Fitting a nanobody to the helices of a WXG100 protein

How does a binder grip a helical surface where greasy side chains lie among glutamines and charged groups? It has to cover the nonpolar atoms while leaving the polar ones either a partner or access to water. Here the surface belongs to a WXG100 family type VII secretion target from Clostridia, and the binder is a nanobody. All structures and binding changes described here are computed predictions, not laboratory observations.

Target sequence: MAIKSSPEVVRDMKSTIQKTVTSIQGIQQNVKGAMRSGASWNDAHGMQYQALMKRIAQLTQSPMATLIAAGPKLERLATALDRYGKVKF

Starting nanobody: QVQLQESGGGLVQAGGSLRLSCAASGTTSGIIASGWYRQAPGKEREFVATITTGGGTVYADSVKGRFTISRDNAKNTVYLQMNSLKPEDTAVYYCAVFFIRDVFRRYWGQGTQVTVSS

This is the structural model for those sequences.
């Protein structure tokens, strides 16, 4: 079992956040495309389809906002950890 | 290169309201979110609110129910409606934008002063 250093852990977290934001944006674009493609499908099944796509789009909103708000906090943490690692005892 | 221009700050009595604006210009392609932060004298810059281009919002607990973030995608402008202002809300308010390419790169405006007198 390997112990990662604090800079490596922060770098991995930043990479994970960036990849996750990119993936969520992709989901949002796919959902928008599906809603556009089904826009003229107006019967009961078409309305169920639009409702499902809208619900999926709604579910991505808060996670995206939260991940983006976390970025500056993680940057401040990385800076503090770097400075702590350079301080003499 | 993106430019951010904040406006709407000023002096207001406790209980009053202000509306801040942040207009983005220049290179705006790829913006996925905008936010407001604030910094009081002698304190670190703190999070206030974030809005995604799709309308998702997150607020700091200290402003929930009093502040509302909104955006006009056509104008590339983000707003912060501040109601029921308290002296503790006194700070320089900074607009920020975030790009899909690197959400950790910070793009700040110049800041606008909000002063709430008791």
């Amino acid at each position: 079992m390997a112990i990662k250093s604090s800079p490596e852990v922060v770098r991995d977290m930043k990479s994970t956040i960036q990849k996750t934001v990119t993936s969520i944006q992709g989901i949002q674009q796919n959902v928008k495309g599906a809603m556009r493609s089904g826009a003229s499908w107006n019967d009961a099944h078409g309305m169920q389809y639009q409702a499902l796509m809208k619900r999926i789009a709604q579910l991505t909103q808060s996670p995206m906002a939260t991940l983006i708000a976390a970025g500056p906090k993680l940057e401040r943490l990385a800076t503090a950890l770097d400075r702590y690692g350079k301080v003499k005892f | 290169q993106v430019q951010l221009q904040e406006s709407g700050g000023g002096l207001v009595q406790a209980g009053g309201s202000l509306r801040l604006s942040c207009a983005a210009s220049g290179t705006t392609s790829g913006i996925i979110a905008s936010g407001w932060y604030r910094q009081a004298p002698g304190k670190e810059r703190e999070f206030v609110a974030t809005i995604t281009t799709g309308g998702g919002t997150v607020y700091a607990d200290s402003v929930k129910g009093r502040f509302t973030i909104s955006r006009d995608n056509a104008k590339n402008t983000v707003y912060l409606q501040m109601n029921s202002l308290k002296p503790e809300d006194t700070a320089v308010y900074y607009c920020a934008v975030f790009f899909i390419r690197d959400v950790f790169r910070r793009y700040w405006g110049q800041g606008t002063q909000v002063t709430v007198s008791s």

Residues are numbered sequentially along each chain, without an antibody numbering scheme. Every replacement is in the nanobody, and each mutant is built from and compared with the current lead, initially the starting design.

What happens when I32L, G54P, G56S and F104S come together? Binder I32 rests on target I68, both glycines graze target Q61, and F104 lies against target K14, I17, G71, L74 and E75. The mutant is predicted to bind far worse and has no reliable pose. Losing the broad phenyl contact is a plausible cause, though the other replacements may contribute.

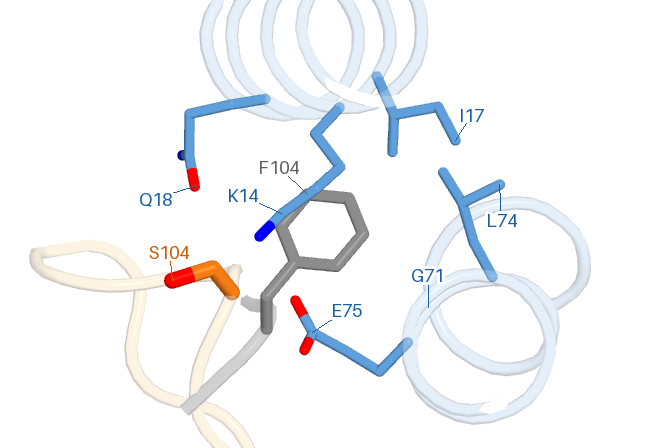
F104S overlaid on the lead's pose near target K14, I17, L74 and E75, with the old side chain gray, the new one orange and target residues blue. Dashes in these pictures mark polar contacts in a single prediction; the description keeps to bonds found in a majority of the models.

How about G56D, F98I, I100V and D102P? Binder F98 touches target I68, I100 meets target Q18, V21 and Q25, and G56 and D102 make only glancing contact. Predicted binding is much worse. No dependable placement emerges, so contacts cannot show which replacement is responsible.

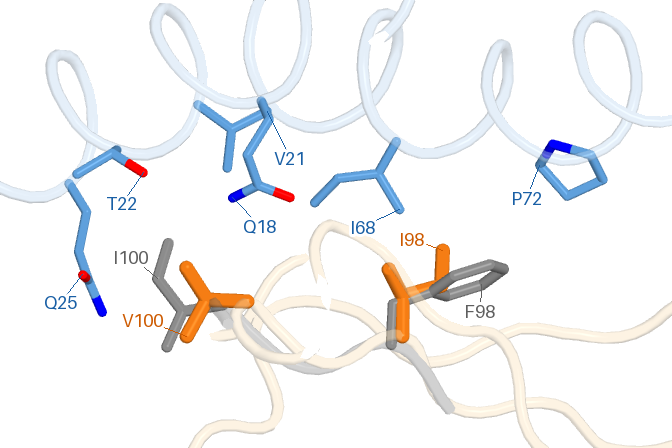
I100V and F98I overlaid on the lead's pose, near target Q18, V21, Q25 and I68.

What if T52F and G54R accompany F98N and F104L? Binder T52 hydrogen-bonds to target Q61, which G54 brushes, while the phenylalanines cover target I68 and the patch around G71. This mutant is also predicted to bind far worse, with its position uncertain. Removing a hydroxyl and two contacting rings may be too much at once.

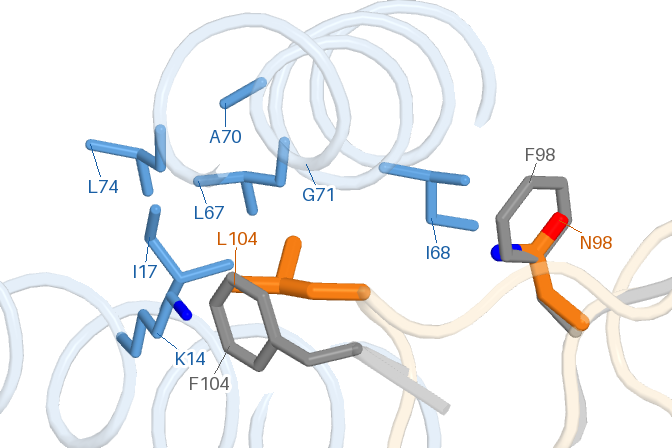
F104L and F98N beside target K14, I17, I68 and L74.

Does A33G, which removes a methyl group resting on target I68, matter? Predicted binding is about the same, and the lead stays. Binder G33 now barely reaches I68, but T50 settles against it and V103 meets target V21, while F104 loses target E75. These shifts may cancel out.

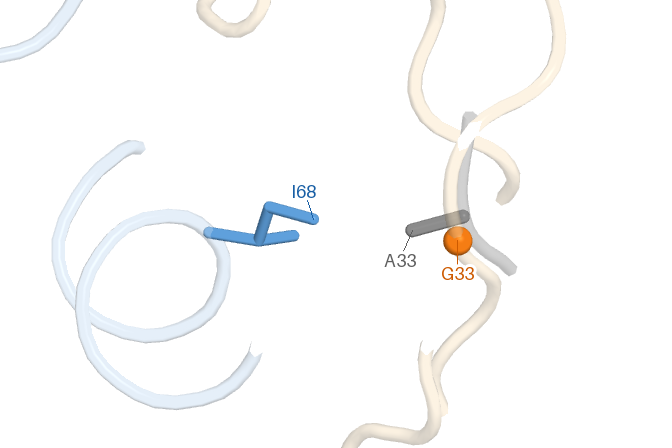
A33G next to target I68.

What does R106P do, at a CDR3 position with no steady target contact? The mutant is predicted to bind better and becomes the current lead. The new proline packs against target P72, and neighboring binder R105 gains a salt bridge to target E75. Proline probably supplies a compact nonpolar surface while restricting the loop's shape.

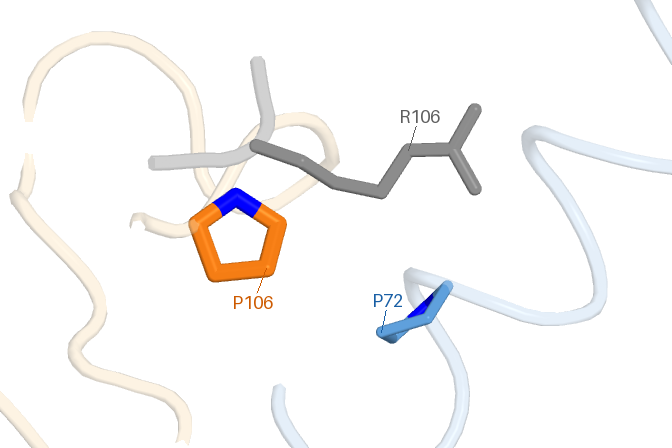
R106P next to target P72.

How does G56Q fare, where the glycine skims target Q61, S62 and A65? It is predicted to bind worse. The glutamine packs against all three, and binder V103 gains target V21, so the contacts do not explain the decline. Glycine's backbone freedom may suit this part of CDR2.

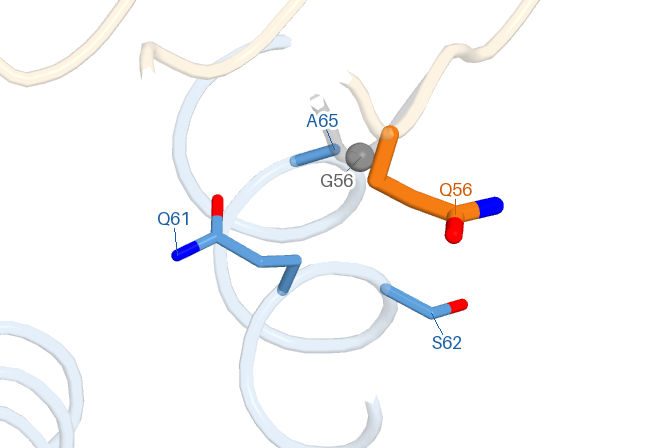
G56Q beside target Q61, S62 and A65.

What follows from I32S, A33M, G55S and F98Q? Binder I32, A33 and F98 all touch target I68, F98 also meets target P72, and G55 grazes target Q61. The prediction is far worse binding, without a trustworthy pose. Two polar groups and a longer side chain around a greasy isoleucine could spoil the fit, but their effects cannot be separated.

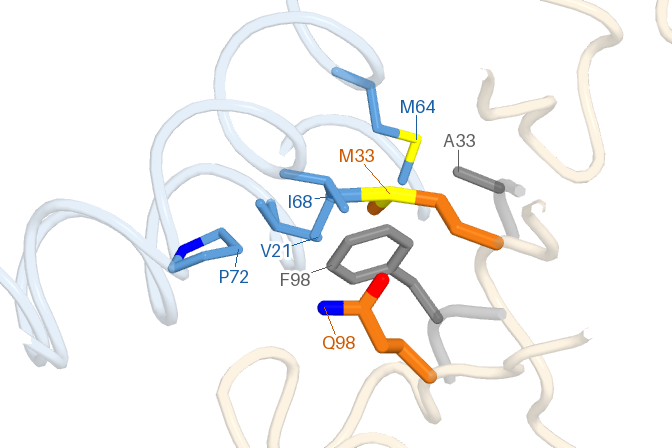
A33M and F98Q near target V21, M64, I68 and P72.

What about T52G, given that the threonine hydrogen-bonds to target Q61 and lies against M64 and A65? Binding is predicted to worsen. Binder G52 keeps no steady contact, although the G54 backbone picks up a bond to target Q61. That bond apparently cannot make up for a side chain offering both a hydroxyl and a packing surface.

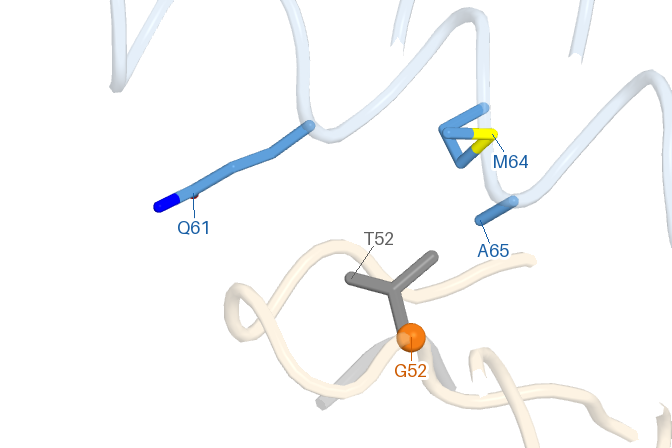
T52G beside target Q61, M64 and A65.

What does V103W bring, where the valine's backbone hydrogen-bonds to target Q18? The mutant is predicted to bind worse. Tryptophan reaches target I17, Q18, V21, L67, I68 and G71, but binder I100 loses its backbone bond to Q18 and its contact with V21. The large ring seems to win its contacts by displacing part of its own loop.

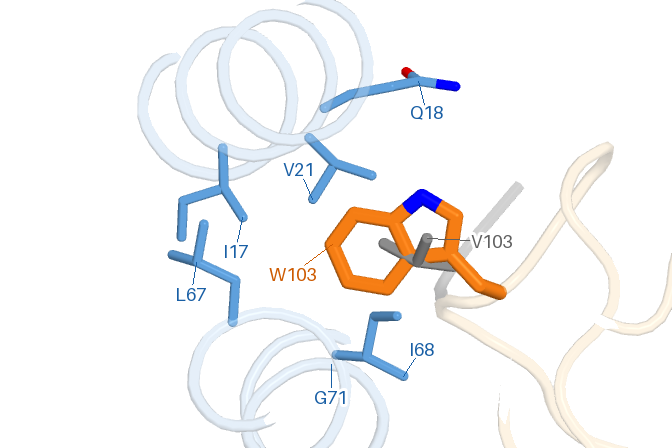
V103W among target I17, Q18, V21, L67, I68 and G71.

Does T28I, at a CDR1 position with no lasting target contact, make a difference? Predicted binding is essentially unchanged, so it is not kept. The isoleucine finds no partner either. The salt bridge from binder R105 to target E75 disappears, suggesting that this bridge is not decisive.

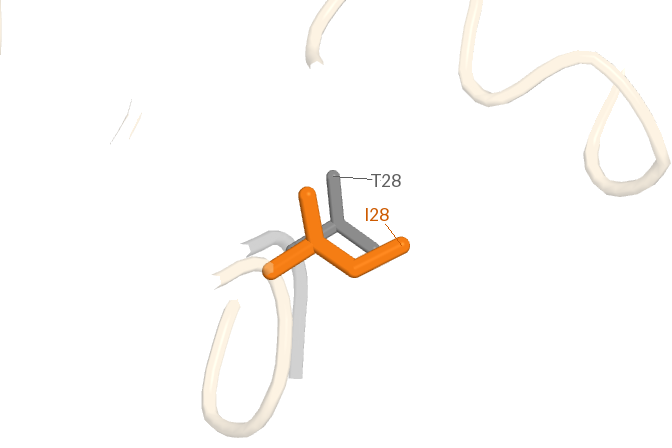
T28I, with no target residue close enough to draw.

And I32V, which shortens a side chain resting on target I68? It is predicted to bind about as well, leaving the lead in place. Valine keeps I68 and adds target M64, while binder F104 and R105 lose their interactions with target E75. A smaller branched hydrocarbon appears adequate here.

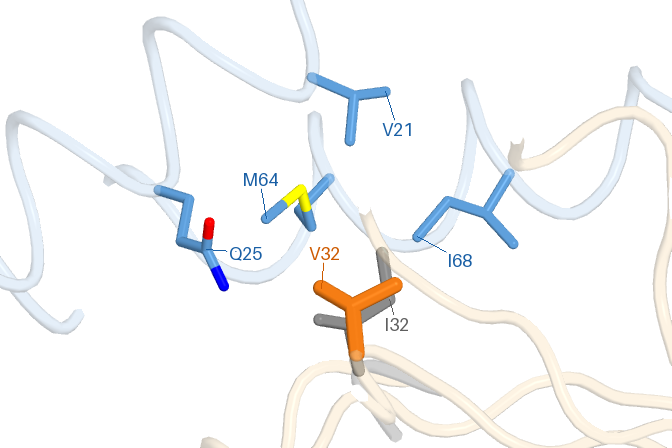
I32V near target V21, Q25, M64 and I68.

What happens when A33Y puts an aromatic ring where a methyl touches target I68? Predicted binding becomes far worse, and no convincing pose is found. Since glycine is tolerated at this position, the likely explanation is too little room for tyrosine.

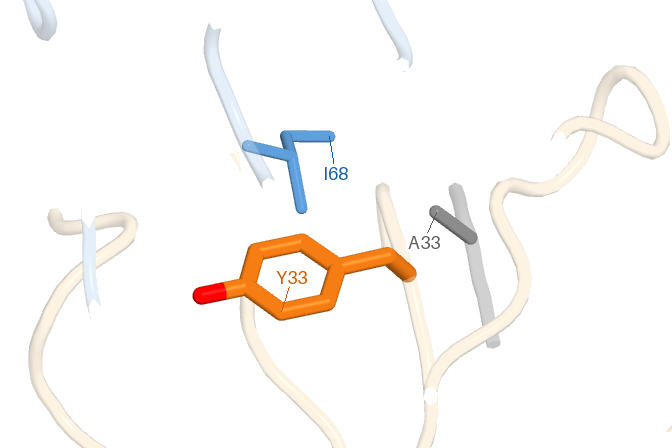
A33Y next to target I68.

How does F98M fare, replacing the ring that spans target I68 and P72? This mutant is predicted to bind worse. Methionine holds I68 but loses P72, and binder F104 loses target E75, although I32 gains target M64. A flat, rigid ring probably bridges I68 and P72 better than a flexible chain does.

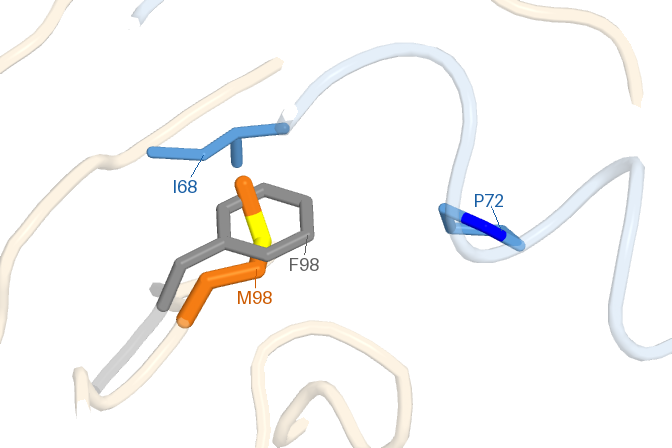
F98M beside target I68 and P72.

What about V103I, adding one carbon to the residue whose backbone bonds to target Q18? It is predicted to bind better and joins R106P in the current lead. Isoleucine retains the bond and packs against target V21 and I68, while binder I32 gains target M64. Unlike tryptophan, it seems to fill the available space without disturbing binder I100.

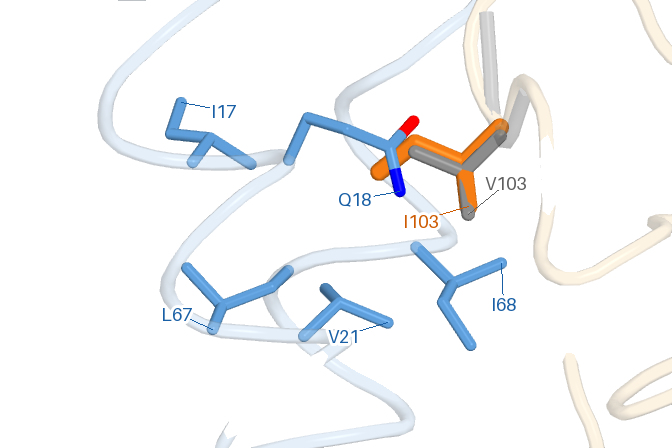
V103I among target I17, Q18, V21, L67 and I68.

What comes of T50Q, T52S, I100Y and I103T? Binder T50 skims target A65, I68 and A69, T52 bonds to target Q61, and both isoleucines engage target Q18 and V21. The mutant is predicted to bind much worse and cannot be placed reliably. Crowding at binder positions 50 and 100, or thinner packing at 52 and 103, could be responsible.

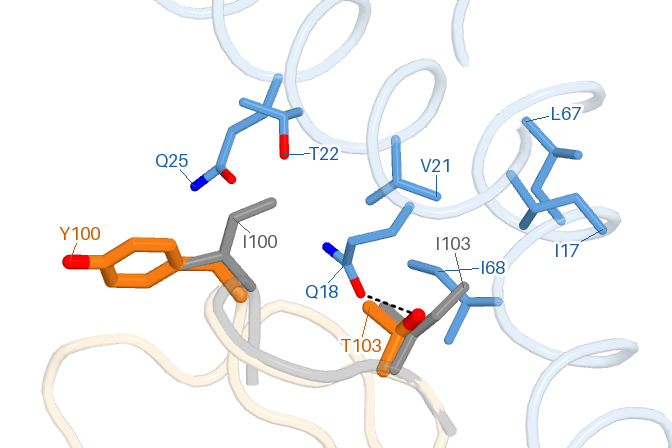
I103T and I100Y near target Q18, V21, Q25 and I68.

What comes of A33G, F99Y, I100V and D102T? Binder A33 touches target I68, F99 has no steady contact, I100 meets target Q18, V21 and Q25, and D102 brushes Q18. Predicted binding is better, and all four enter the current lead. Binder V100 keeps the backbone bond to Q18 and the contact with Q25, while Y99 and T102 have no steady partner. G33 barely reaches I68, but binder T50 now packs against target I68 and A69 and hydrogen-bonds to the A65 backbone. In exchange, binder I32 loses target M64 and I68, and I103 loses its bond to Q18. Closer seating of T50 may explain the gain, but no single replacement earns the credit, and A33G alone made little difference earlier.

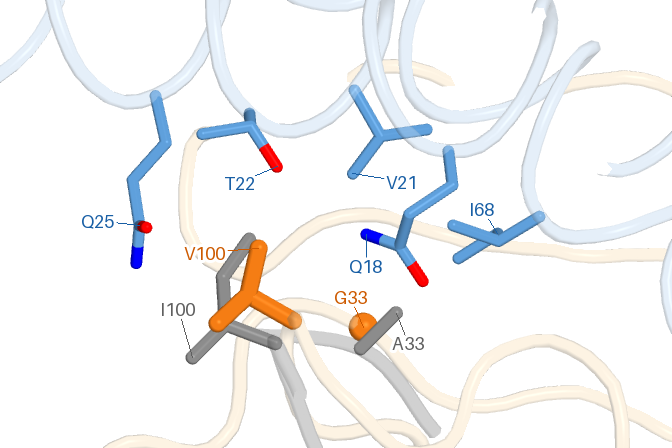
I100V and A33G near target Q18, V21, Q25 and I68.

How do G54H, G56E, V58A and F104L fare together? The binder's G54 backbone bonds to target Q61, G56 grazes that same helix, V58 rests on target A65, and F104 covers target K14, I17, G71, L74 and E75. The mutant is predicted to bind far worse. Of that patch, leucine retains only K14 and G71, and binder H54 loses the Q61 bond. These losses probably outweigh the packing of E56 against target Q61 and S62, though neither is tested alone.

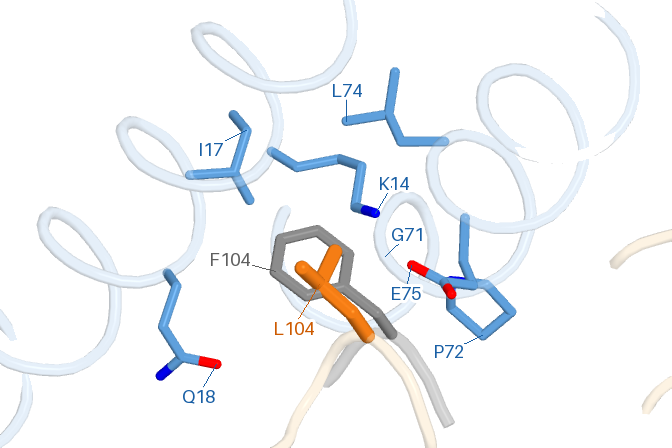
F104L among target K14, I17, G71, L74 and E75.

The best design overall carries A33G, F99Y, I100V, D102T, V103I and R106P. It has a confidently modelled interface and is predicted to bind far better than the start.

Its sequence: QVQLQESGGGLVQAGGSLRLSCAASGTTSGIIGSGWYRQAPGKEREFVATITTGGGTVYADSVKGRFTISRDNAKNTVYLQMNSLKPEDTAVYYCAVFYVRTIFRPYWGQGTQVTVSS

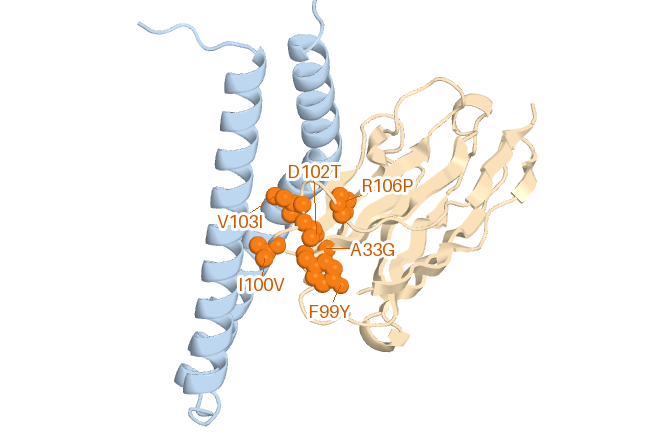
The whole final complex, with the target pale blue, the binder pale orange and side chains that differ from the start as orange spheres.

So what does this target want from a binder? The predictions favor closely fitted nonpolar side chains in CDR3: phenylalanine at 98 across target I68 and P72, isoleucine at 103 against target V21 and I68, and proline at 106 on P72, which framework Y37 and W108 also touch. Binder F104 appears worth keeping for its broad contact, although it is only ever replaced alongside other residues.

Around that core, the predictions favor small residues and well-placed polar groups: binder T52 bonding to target Q61, T50 to the backbone of target A65, and the backbone at 100 to target Q18, with glycine at 56 and glycine or alanine at 33. They disfavor large rings at binder positions 33 and 103, glutamine at 56, and giving up the threonine at 52 or the ring at 98. Extra contacts alone do not ensure better predicted binding, especially when they cost existing ones.